The target is the RlpA-like protein double-psi beta-barrel domain-containing protein from Hypsibius exemplaris, and its sequence is: MGACGKVNSDSELVAAVSTAVYGRDANPNNAAICGQCALVRHGNGKSVKVTIVDKCMACKLDDIDLSPTAFAQLAEHARGRIPVSWSIVSR
The starting binder is an antibody Fv, with each chain numbered sequentially from its first residue: VH: EVKLQESGAELVKPGASVKLSCKASGYTFTDYIMDWVKQRPGQGLEWIGNIVIRLGETNYNEKFKNKATLTVDTSSSTAYMQLSSLTSDDSAVYYCARTSTSRYSVSSSFDRFWGQGTSVTVSS VL: DIVMTQSQKFMSTSVGDRVSITCKASQNIGIEVSWYQQKPGKSPKPLIYWASRRYTGVPDRFTGSRSGTDFTLTISNVQSEDLADYFCEQSYSLPFTFGAGTKLELK

Modelled complex:
């Protein structure tokens, strides 16, 4: 169960954001960021659109933690963590 | 506390095999990558390969794919590296290193955490 | 494979100095460079990741920077405990590769 009140799988294109970004709403299931889309870009020219569904307690302010399927759109899993930029976008 | 405990020093003969271990504690073993790195005196560091443990995916530096075999035992939170057909060029310190992965519900304080190293000496 | 070149094997310094250790990538790798400190008989200690971000607990006198494919670790106000080997690693492409290292020595 993610902080947005839904169960998500590793096969979905989903992500978690930092508590600072997420915690702008008093009710985590009603957070304004839940269900919003982010376009995530890696420096190799690849990008992926993901749905924000959870908070990441270990994330710094602008970190985004991608599901395995979303990560694979950007890079081999063997690279671990990769630098990305991201922004909220329309569906 | 995150800890990687590598197995003890090995003195082995040419042509033999050795299996090094790296026991992890203080974190969820399957949420991370385990890298292996070779260091010979005066020759610097070489990445041998890694395992993406959650996915069971192994990746090798082409230089080592016929030398090293990487495995894990998730029940004991232990990573292994077997080195085969040992020669004097295999004499080195071998490190395991934990590397963070992308995932959206797990806490981590570092991207990479190194074990203390295992010395392997190949001599006749 | 991507070659990471540290052209200086040794650098001499004095306590209180400012030193810069360089690492050049053989191709564009974005910011995906890490810096490590290693003392004799010890495992590598991570200092910097993604060119310029410090690991928790690393003193502010260690800074990392990038200009194209040239990466620099700068140590301001060098302390005696900073005398060690320093090397870079690229994590942009498999296999990951390391620079040969730069030994920081006391004059």
């Amino acid at each position: 169960m993610g902080a947005c009140g839904k169960v998500n799988s590793d096969s979905e294109l989903v992500a978690a954001v930092s508590t600072a970004v997420y915690g702008r709403d008093a009710n985590p299931n009603n957070a304004a960021i839940c269900g919003q889309c982010a376009l995530v870009r890696h420096g190799n020219g690849k990008s992926v659109k993901v749905t924000i569904v959870d908070k990441c307690m270990a994330c710094k302010l602008d970190d985004i933690d991608l599901s395995p399927t979303a990560f694979a759109q950007l890079a081999e899993h063997a690279r671990g963590r990769i630098p990305v930029s991201w922004s909220i976008v329309s569906r | 506390e995150v800890k990687l405990q590598e197995s003890g020093a090995e003195l082995v003969k040419p042509g033999a095999s050795v299996k090094l271990s790296c026991k992890a504690s203080g974190y969820t073993f399957t949420d991370y990558i385990m890298d292996w790195v070779k260091q010979r005196p005066g020759q610097g560091l070489e990445w041998i390969g890694n395992i993406v443990i959650r996915l069971g995916e192994t990746n090798y530096n082409e230089k080592f794919k016929n030398k090293a075999t990487l495995t894990v035992d998730t029940s004991s939170s232990t990573a292994y590296m077997q080195l085969s057909s040992l020669t004097s060029d295999d004499s080195a310190v071998y490190y395991c290193a934990r590397t963070s992965t992308s995932r959206y519900s797990v806490s981590s304080s570092f991207d990479r955490f190194w074990g203390q190293g295992t010395s392997v000496t190949v001599s006749s | 494979d991507i070659v990471m070149t540290q052209s200086q094997k040794f650098m001499s310094t004095s306590v209180g100095d400012r030193v810069s250790i360089t690492c050049k990538a053989s191709q564009n790798i974005g910011i995906e460079v890490s810096w490590y400190q290693q003392k004799p008989g010890k495992s590598p200690k991570p200092l910097i990741y993604w060119a310029s971000r410090r690991y928790t607990g690393v003193p502010d006198r260690f800074t990392g920077s990038r200009s194209g494919t040239d990466f620099t670790l700068t140590i301001s106000n060098v302390q005696s405990e900073d005398l060690a080997d320093y090397f870079c690693e690229q994590s942009y492409s498999l296999p990951f590769t390391f620079g040969a290292g730069t030994k920081l020595e006391l004059k």

Everything below, structures and effects alike, comes from computed models of the binding interface; nothing has been measured.

In trial 1, introducing heavy-chain serine 107 to tryptophan, light-chain glutamate 32 to tryptophan and light-chain arginine 53 to serine into the binder sharply lowers its predicted affinity for the target. Light-chain Glu32, in CDR-L1, forms a salt bridge with the target's Arg79 and rests against its Pro83. The other two residues make only slight contact, heavy-chain Ser107 with Ala58 and light-chain Arg53 with Asp63. The variant's pose is too uncertain to read new contacts from. Tryptophan has no charge to offer Arg79, which may be part of the cost. The parent sequence stays as it was.

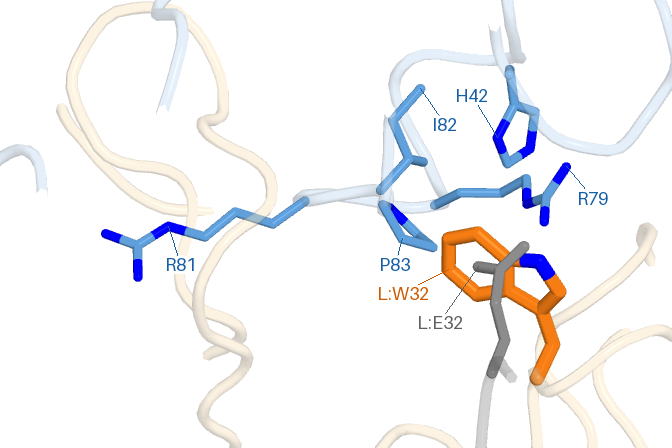
Light-chain glutamate 32 to tryptophan, with the old side chain in gray, the new one in orange and target residues His42, Arg79, Arg81, Ile82 and Pro83 in blue. Each close-up shows one of several predicted models, with close polar atoms joined by dashes; some don't hold up in repeat predictions, and the text doesn't count them.

In trial 2, the binder with heavy-chain serine 100 to proline, heavy-chain aspartate 111 to asparagine and light-chain phenylalanine 96 to aspartate should, by prediction, bind the target less avidly than the parent sequence. Pro100, in CDR-H3, still lies against the target's Arg81, as Ser100 did. Asn111 gives up a light touch on Arg81, and light-chain Asp96 loses the contact that Phe96 made with Arg79. Heavy-chain Tyr104 also leaves Ala15. The missing aromatic surface at light-chain 96 is a plausible reason, though the mutations came together. The parent sequence is retained.

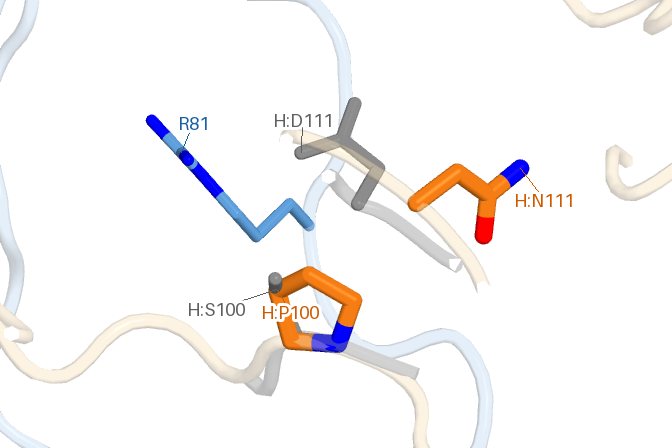
Heavy-chain serine 100 to proline and aspartate 111 to asparagine, shown with target residue Arg81.

In trial 3, applied to the parent sequence, heavy-chain glutamate 57 to serine and valine 106 to phenylalanine are predicted to disfavor binding. Glu57, in CDR-H2, grazes the target's His77, and Val106, in CDR-H3, grazes Ala58; neither replacement keeps a steady contact. Nearby, heavy-chain Ser102 loses its hydrogen bonds to Asp65 and to the backbone of Leu66, while light-chain Arg53 gains a salt bridge with Asp63. The lost hydrogen bonds may outweigh that gain. The parent sequence does not change.

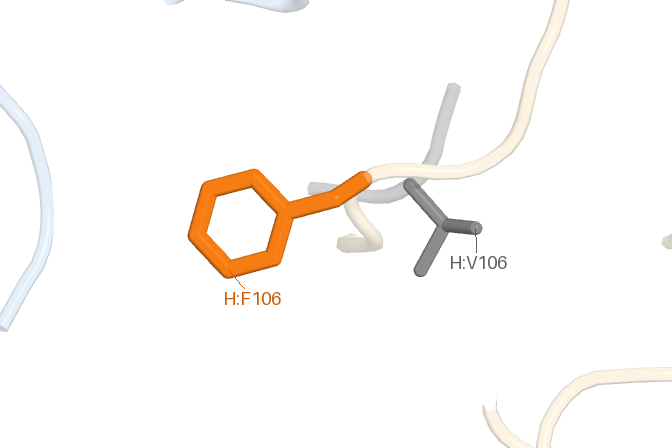
Heavy-chain valine 106 to phenylalanine, with no target residue close enough to be drawn.

In trial 4, the variant with heavy-chain isoleucine 33 to phenylalanine and light-chain glutamate 32 to glutamine is predicted to engage the target far less strongly than the parent sequence does. Ile33, in CDR-H1, sits against the target's Ala78, a small residue. Light-chain Glu32 again supplies the salt bridge to Arg79. The new pose is not reliable enough to compare contacts. Glutamine is close to glutamate in size but carries no charge, so a lost salt bridge is a reasonable suspicion. The parent sequence stands.

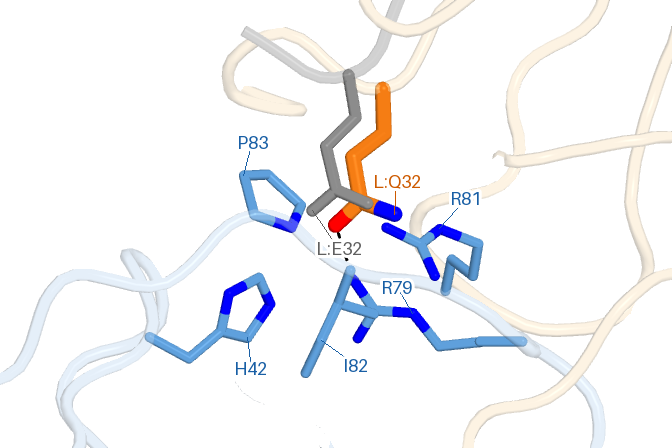
Light-chain glutamate 32 to glutamine, shown with target residues His42, Arg79, Arg81, Ile82 and Pro83.

In trial 5, introducing heavy-chain arginine 103 to glutamate, light-chain glutamate 32 to glutamine and light-chain tryptophan 50 to tyrosine into the binder is predicted to lower its affinity for the target greatly. Heavy-chain Arg103 makes a backbone hydrogen bond to the target's Asp65, and light-chain Trp50, in CDR-L2, covers Arg81, Ile82 and Pro83. No trustworthy pose shows what replaces them. One likely problem is charge, since Glu103 would bring a negative side chain near Asp65. The parent sequence is kept.

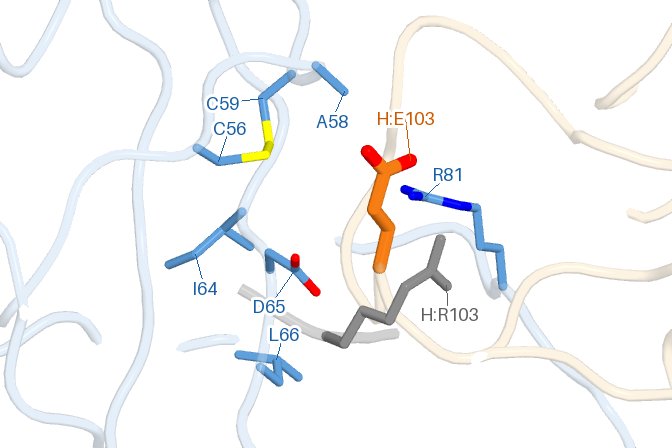
Heavy-chain arginine 103 to glutamate, the variant laid onto the earlier pose, with target residues Cys56, Ala58, Cys59, Ile64, Asp65, Leu66 and Arg81.

In trial 6, the binder with heavy-chain tyrosine 104 to serine and light-chain glutamate 32 to lysine should, by prediction, bind the target far less avidly than the parent sequence. Tyr104, in CDR-H3, touches the target's Val14, Ala15, Ala16 and Ser67, and its backbone hydrogen-bonds to Asp65. Serine is too small to cover that much surface, and light-chain Lys32 would set a positive charge near Arg79. Either could contribute, but the model gives no dependable pose to check. The parent sequence remains.

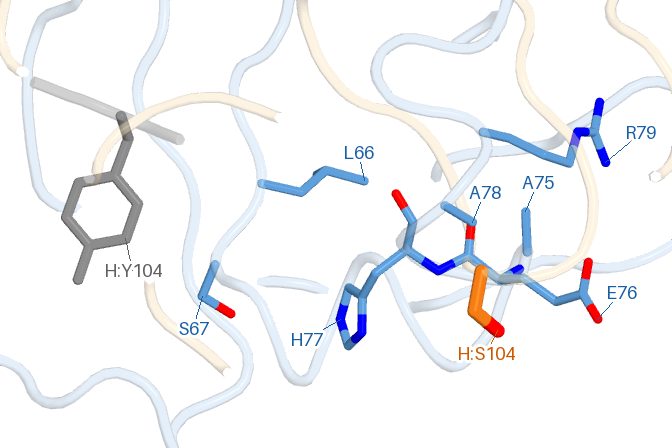
Heavy-chain tyrosine 104 to serine, the variant laid onto the earlier pose, with target residues Leu66, Ser67, Ala75, Glu76, His77, Ala78 and Arg79.

In trial 7, applied to the parent sequence, heavy-chain threonine 99 to arginine, serine 102 to glycine and serine 105 to threonine are predicted to favor binding. Ser102 had hydrogen bonds to Asp65 and the Leu66 backbone and lay against Phe71; Gly102 keeps only light contact there. Arg99 lightly touches Ala78, Arg79 and Gly80, and Thr105 stays near Asp65. Elsewhere, Glu57 gains a hydrogen bond to His77 and the Thr101 backbone gains one to Arg81, while Tyr104 leaves Ala15. These contacts do not fully explain the gain. All three mutations are carried forward in a new parent sequence.

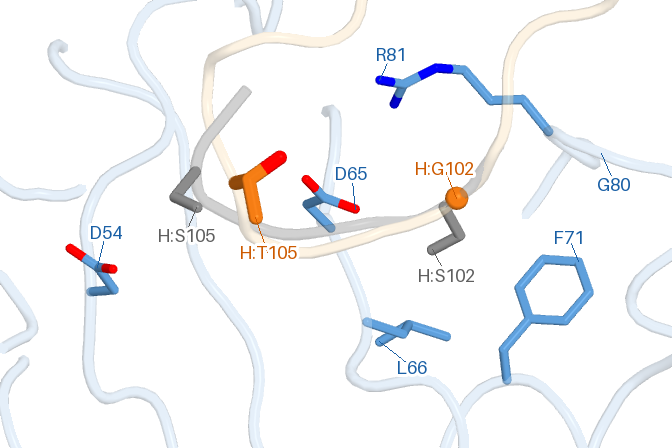
Heavy-chain serine 102 to glycine and serine 105 to threonine, shown with target residues Asp54, Asp65, Leu66, Phe71, Gly80 and Arg81.

In trial 8, the variant with heavy-chain arginine 103 to lysine, heavy-chain tyrosine 104 to leucine and light-chain tyrosine 92 to glutamate is predicted to engage the target about as strongly as the parent sequence does. Lys103 and Leu104 both keep backbone hydrogen bonds to Asp65. Leu104 also reaches Cys56, Cys59, Asp63 and Arg81. Light-chain Glu92, in CDR-L3, keeps the backbone hydrogen bond to Arg79 and adds a salt bridge. Why these additions bring no net gain is not clear from the contacts. The parent sequence is left unchanged.

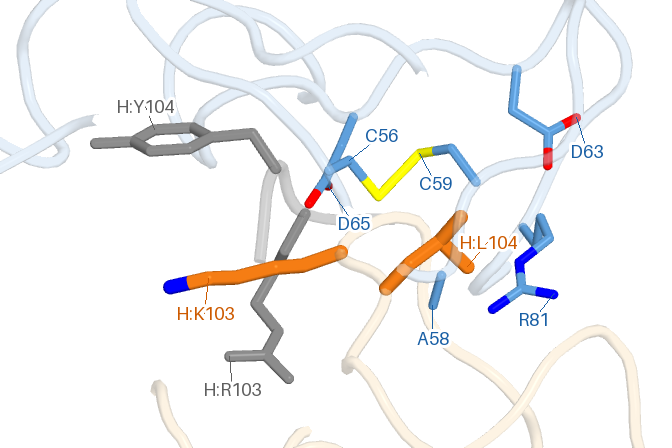
Heavy-chain tyrosine 104 to leucine and arginine 103 to lysine, the old binder laid onto the new pose, with target residues Cys56, Ala58, Cys59, Asp63, Asp65 and Arg81.

In trial 9, introducing heavy-chain threonine 105 to glycine and light-chain tyrosine 92 to glutamate into the binder raises its predicted affinity for the target. Gly105 still lies lightly near Asp65. Light-chain Glu92 retains the backbone hydrogen bond to Arg79, and its negative charge should suit that arginine, although no salt bridge appears in this model. Heavy-chain Tyr104 gains contact with Ala15 and Asp54. Which mutation matters more is unresolved. Both enter the parent sequence.

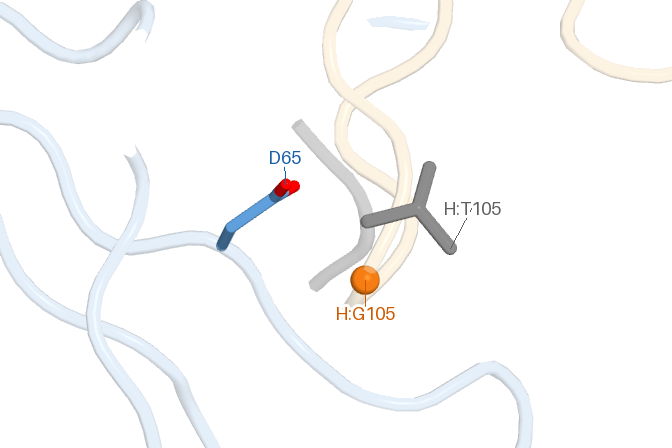
Heavy-chain threonine 105 to glycine, shown with target residue Asp65.

In trial 10, the binder with heavy-chain arginine 103 to lysine, tyrosine 104 to leucine and serine 109 to glutamate should, by prediction, bind the target about as avidly as the parent sequence. The pose shifts. Leu104 leaves the region around Val14 to Ala16 for Leu66, Phe71, Arg81, Ile82 and Val84. Lys103 meets Cys56, Ala58, Cys59 and Asp63, but sits near the like-charged Arg81. Glu109 forms a salt bridge with Lys60, while heavy-chain Arg54 loses its own with Asp10. Gains and losses may roughly cancel. The parent sequence is not replaced.

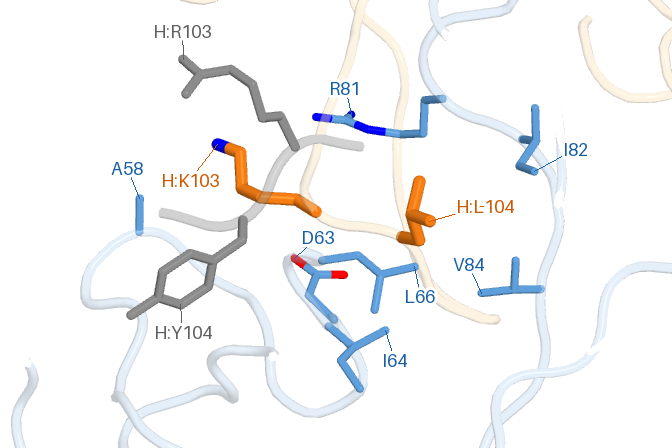
Heavy-chain tyrosine 104 to leucine and arginine 103 to lysine, the old binder laid onto the new pose, with target residues Ala58, Asp63, Ile64, Leu66, Arg81, Ile82 and Val84.

In trial 11, applied to the parent sequence, heavy-chain arginine 99 to glutamate, heavy-chain tyrosine 104 to valine and light-chain leucine 94 to asparagine are predicted to disfavor binding strongly. Arg99 touches Ala78 and Arg79 only lightly. Tyr104 covers Val14, Ala15, Ala16, Val53, Asp54 and Ser67, and light-chain Leu94 lies against Glu76 and Ala78. The variant's pose is unreliable. Valine is much smaller than tyrosine, so lost coverage is one possible cause. The parent sequence holds.

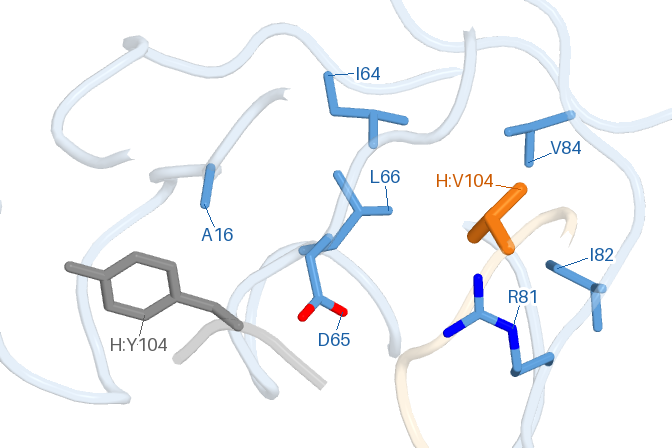
Heavy-chain tyrosine 104 to valine, the variant laid onto the earlier pose, with target residues Ala16, Ile64, Asp65, Leu66, Arg81, Ile82 and Val84.

In trial 12, the variant with heavy-chain isoleucine 33 to threonine and tyrosine 104 to leucine is predicted to engage the target far less strongly than the parent sequence does. Thr33 loses Ile33's contact with Ala78. Leu104 again settles among Leu66, Phe71, Arg81, Ile82 and Val84, and Arg54 loses its salt bridge with Asp10. Leucine 104 was present in two roughly neutral combinations, so suspicion falls on the more polar threonine, without proof. The parent sequence stays in place.

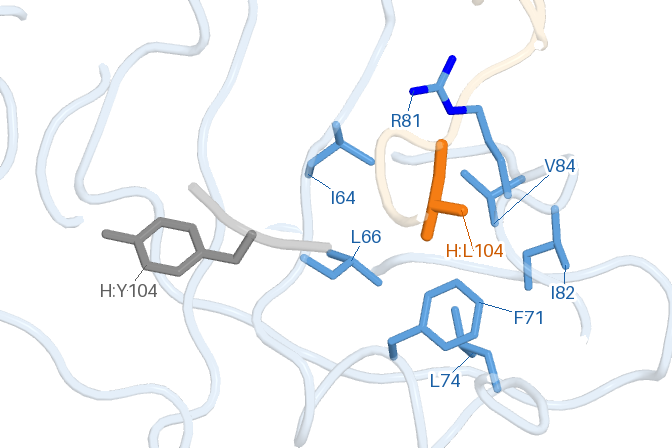
Heavy-chain tyrosine 104 to leucine, the old binder laid onto the new pose, with target residues Ile64, Leu66, Phe71, Leu74, Arg81, Ile82 and Val84.

In trial 13, introducing heavy-chain serine 100 to proline, valine 106 to proline and serine 109 to glutamate into the binder raises its predicted affinity for the target. Pro100 keeps its contact with Arg81 and adds a backbone hydrogen bond, Pro106 meets Asp62, and Glu109 pairs with Lys60. The pose shifts: Arg103 gains Ala58 and Cys59, while Tyr104 leaves Val14 and Ala15 and Arg54 loses Asp10. The opposite charges of Glu109 and Lys60 may help, but the three effects cannot be separated. All three mutations join the parent sequence.

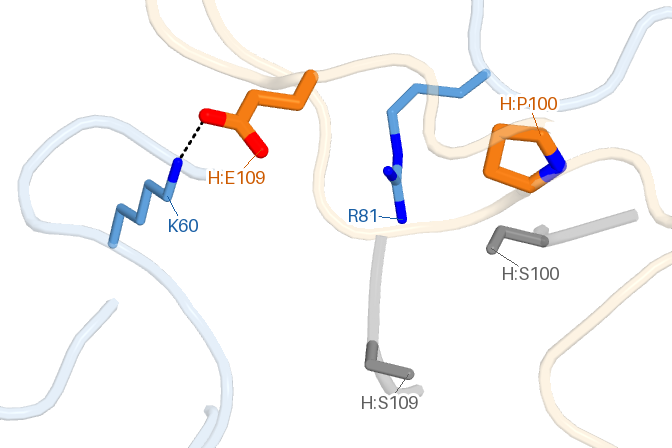
Heavy-chain serine 100 to proline and serine 109 to glutamate, shown with target residues Lys60 and Arg81.

In trial 14, the binder with heavy-chain leucine 55 to glutamate, proline 100 to leucine and glycine 102 to alanine should, by prediction, bind the target far less avidly than the parent sequence. Leu55, in CDR-H2, lies against Pro68 and His77; Glu55 only brushes His77. Leu100 still meets Arg81 but lacks the backbone hydrogen bond, and Ala102 trades its own for contact with Phe71, His77 and Gly80. Glu57 also loses its hydrogen bond to His77. A charged side chain is a poor match for Pro68, which may explain part of the loss. The parent sequence is unaltered.

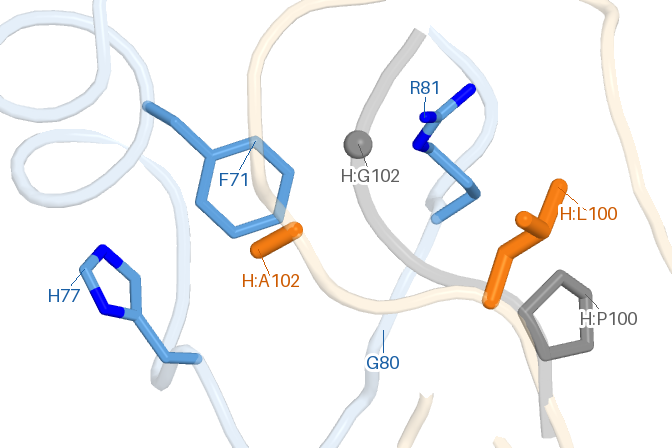
Heavy-chain glycine 102 to alanine and proline 100 to leucine, the old binder laid onto the new pose, with target residues Phe71, His77, Gly80 and Arg81.

In trial 15, applied to the parent sequence, heavy-chain asparagine 50 to methionine, threonine 101 to histidine and arginine 103 to glutamate are predicted to disfavor binding strongly. Asn50's side chain hydrogen-bonds to the backbone of Ala78, Thr101 meets Gly80 and Arg81, and Arg103 lies against Ala58, Cys59 and Asp63. No firm pose shows the replacements. Glu103 would place negative charge near Asp63 and Asp65, a likely source of repulsion. The parent sequence is again retained.

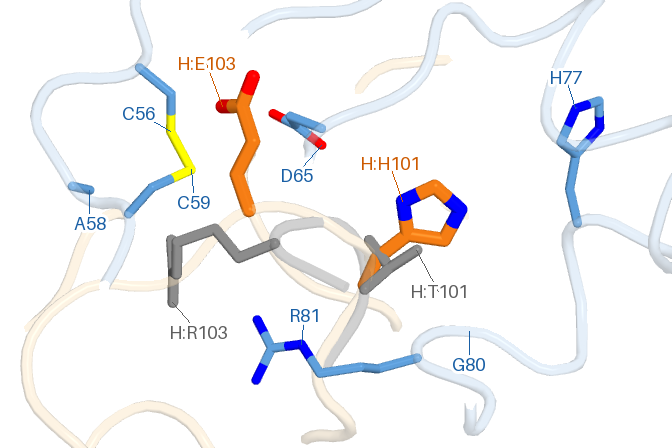
Heavy-chain arginine 103 to glutamate and threonine 101 to histidine, the variant laid onto the earlier pose, with target residues Cys56, Ala58, Cys59, Asp65, His77, Gly80 and Arg81.

The best design overall is the one from trial 13, predicted to bind far more strongly than the starting binder. It combines heavy-chain Arg99, Pro100, Gly102, Gly105, Pro106 and Glu109 with light-chain Glu92: VH: EVKLQESGAELVKPGASVKLSCKASGYTFTDYIMDWVKQRPGQGLEWIGNIVIRLGETNYNEKFKNKATLTVDTSSSTAYMQLSSLTSDDSAVYYCARRPTGRYGPSSEFDRFWGQGTSVTVSS VL: DIVMTQSQKFMSTSVGDRVSITCKASQNIGIEVSWYQQKPGKSPKPLIYWASRRYTGVPDRFTGSRSGTDFTLTISNVQSEDLADYFCEQSESLPFTFGAGTKLELK

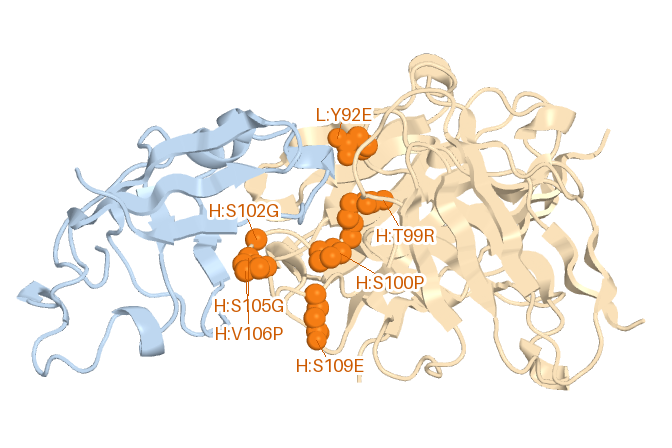
The whole final complex, with the target in pale blue, the binder in pale orange and the side chains that differ from the start as orange spheres.

For this target, the predictions favor acidic side chains facing its basic residues: light-chain Glu32 and Glu92 near Arg79, and heavy-chain Glu109 near Lys60. Every replacement of light-chain Glu32 accompanied a large predicted loss, though never alone. They also favor nonpolar side chains around Ala78, His77 and Pro68, namely heavy-chain Ile33 and Leu55 and light-chain Leu94, with Asn50 hydrogen-bonding beside them. Light-chain Trp50 and Phe96 add aromatic cover over Arg81, Ile82, Pro83 and Arg79.

In CDR-H3, residues 100 to 103 contact Arg81 through their backbones, and Pro100 and Gly102 belong to the best combination. Position 103 tolerates arginine or lysine in the models, but glutamate, close to the target's aspartates, appeared only in strongly weakened variants. Position 104 favors a large side chain: leucine was roughly neutral in two combinations, whereas serine and valine accompanied large losses. What to avoid, then, is negative charge at heavy-chain 103 or 55, loss of charge at light-chain 32, and a polar replacement at heavy-chain 33. Because mutations were always tested together, each of these lessons remains an inference.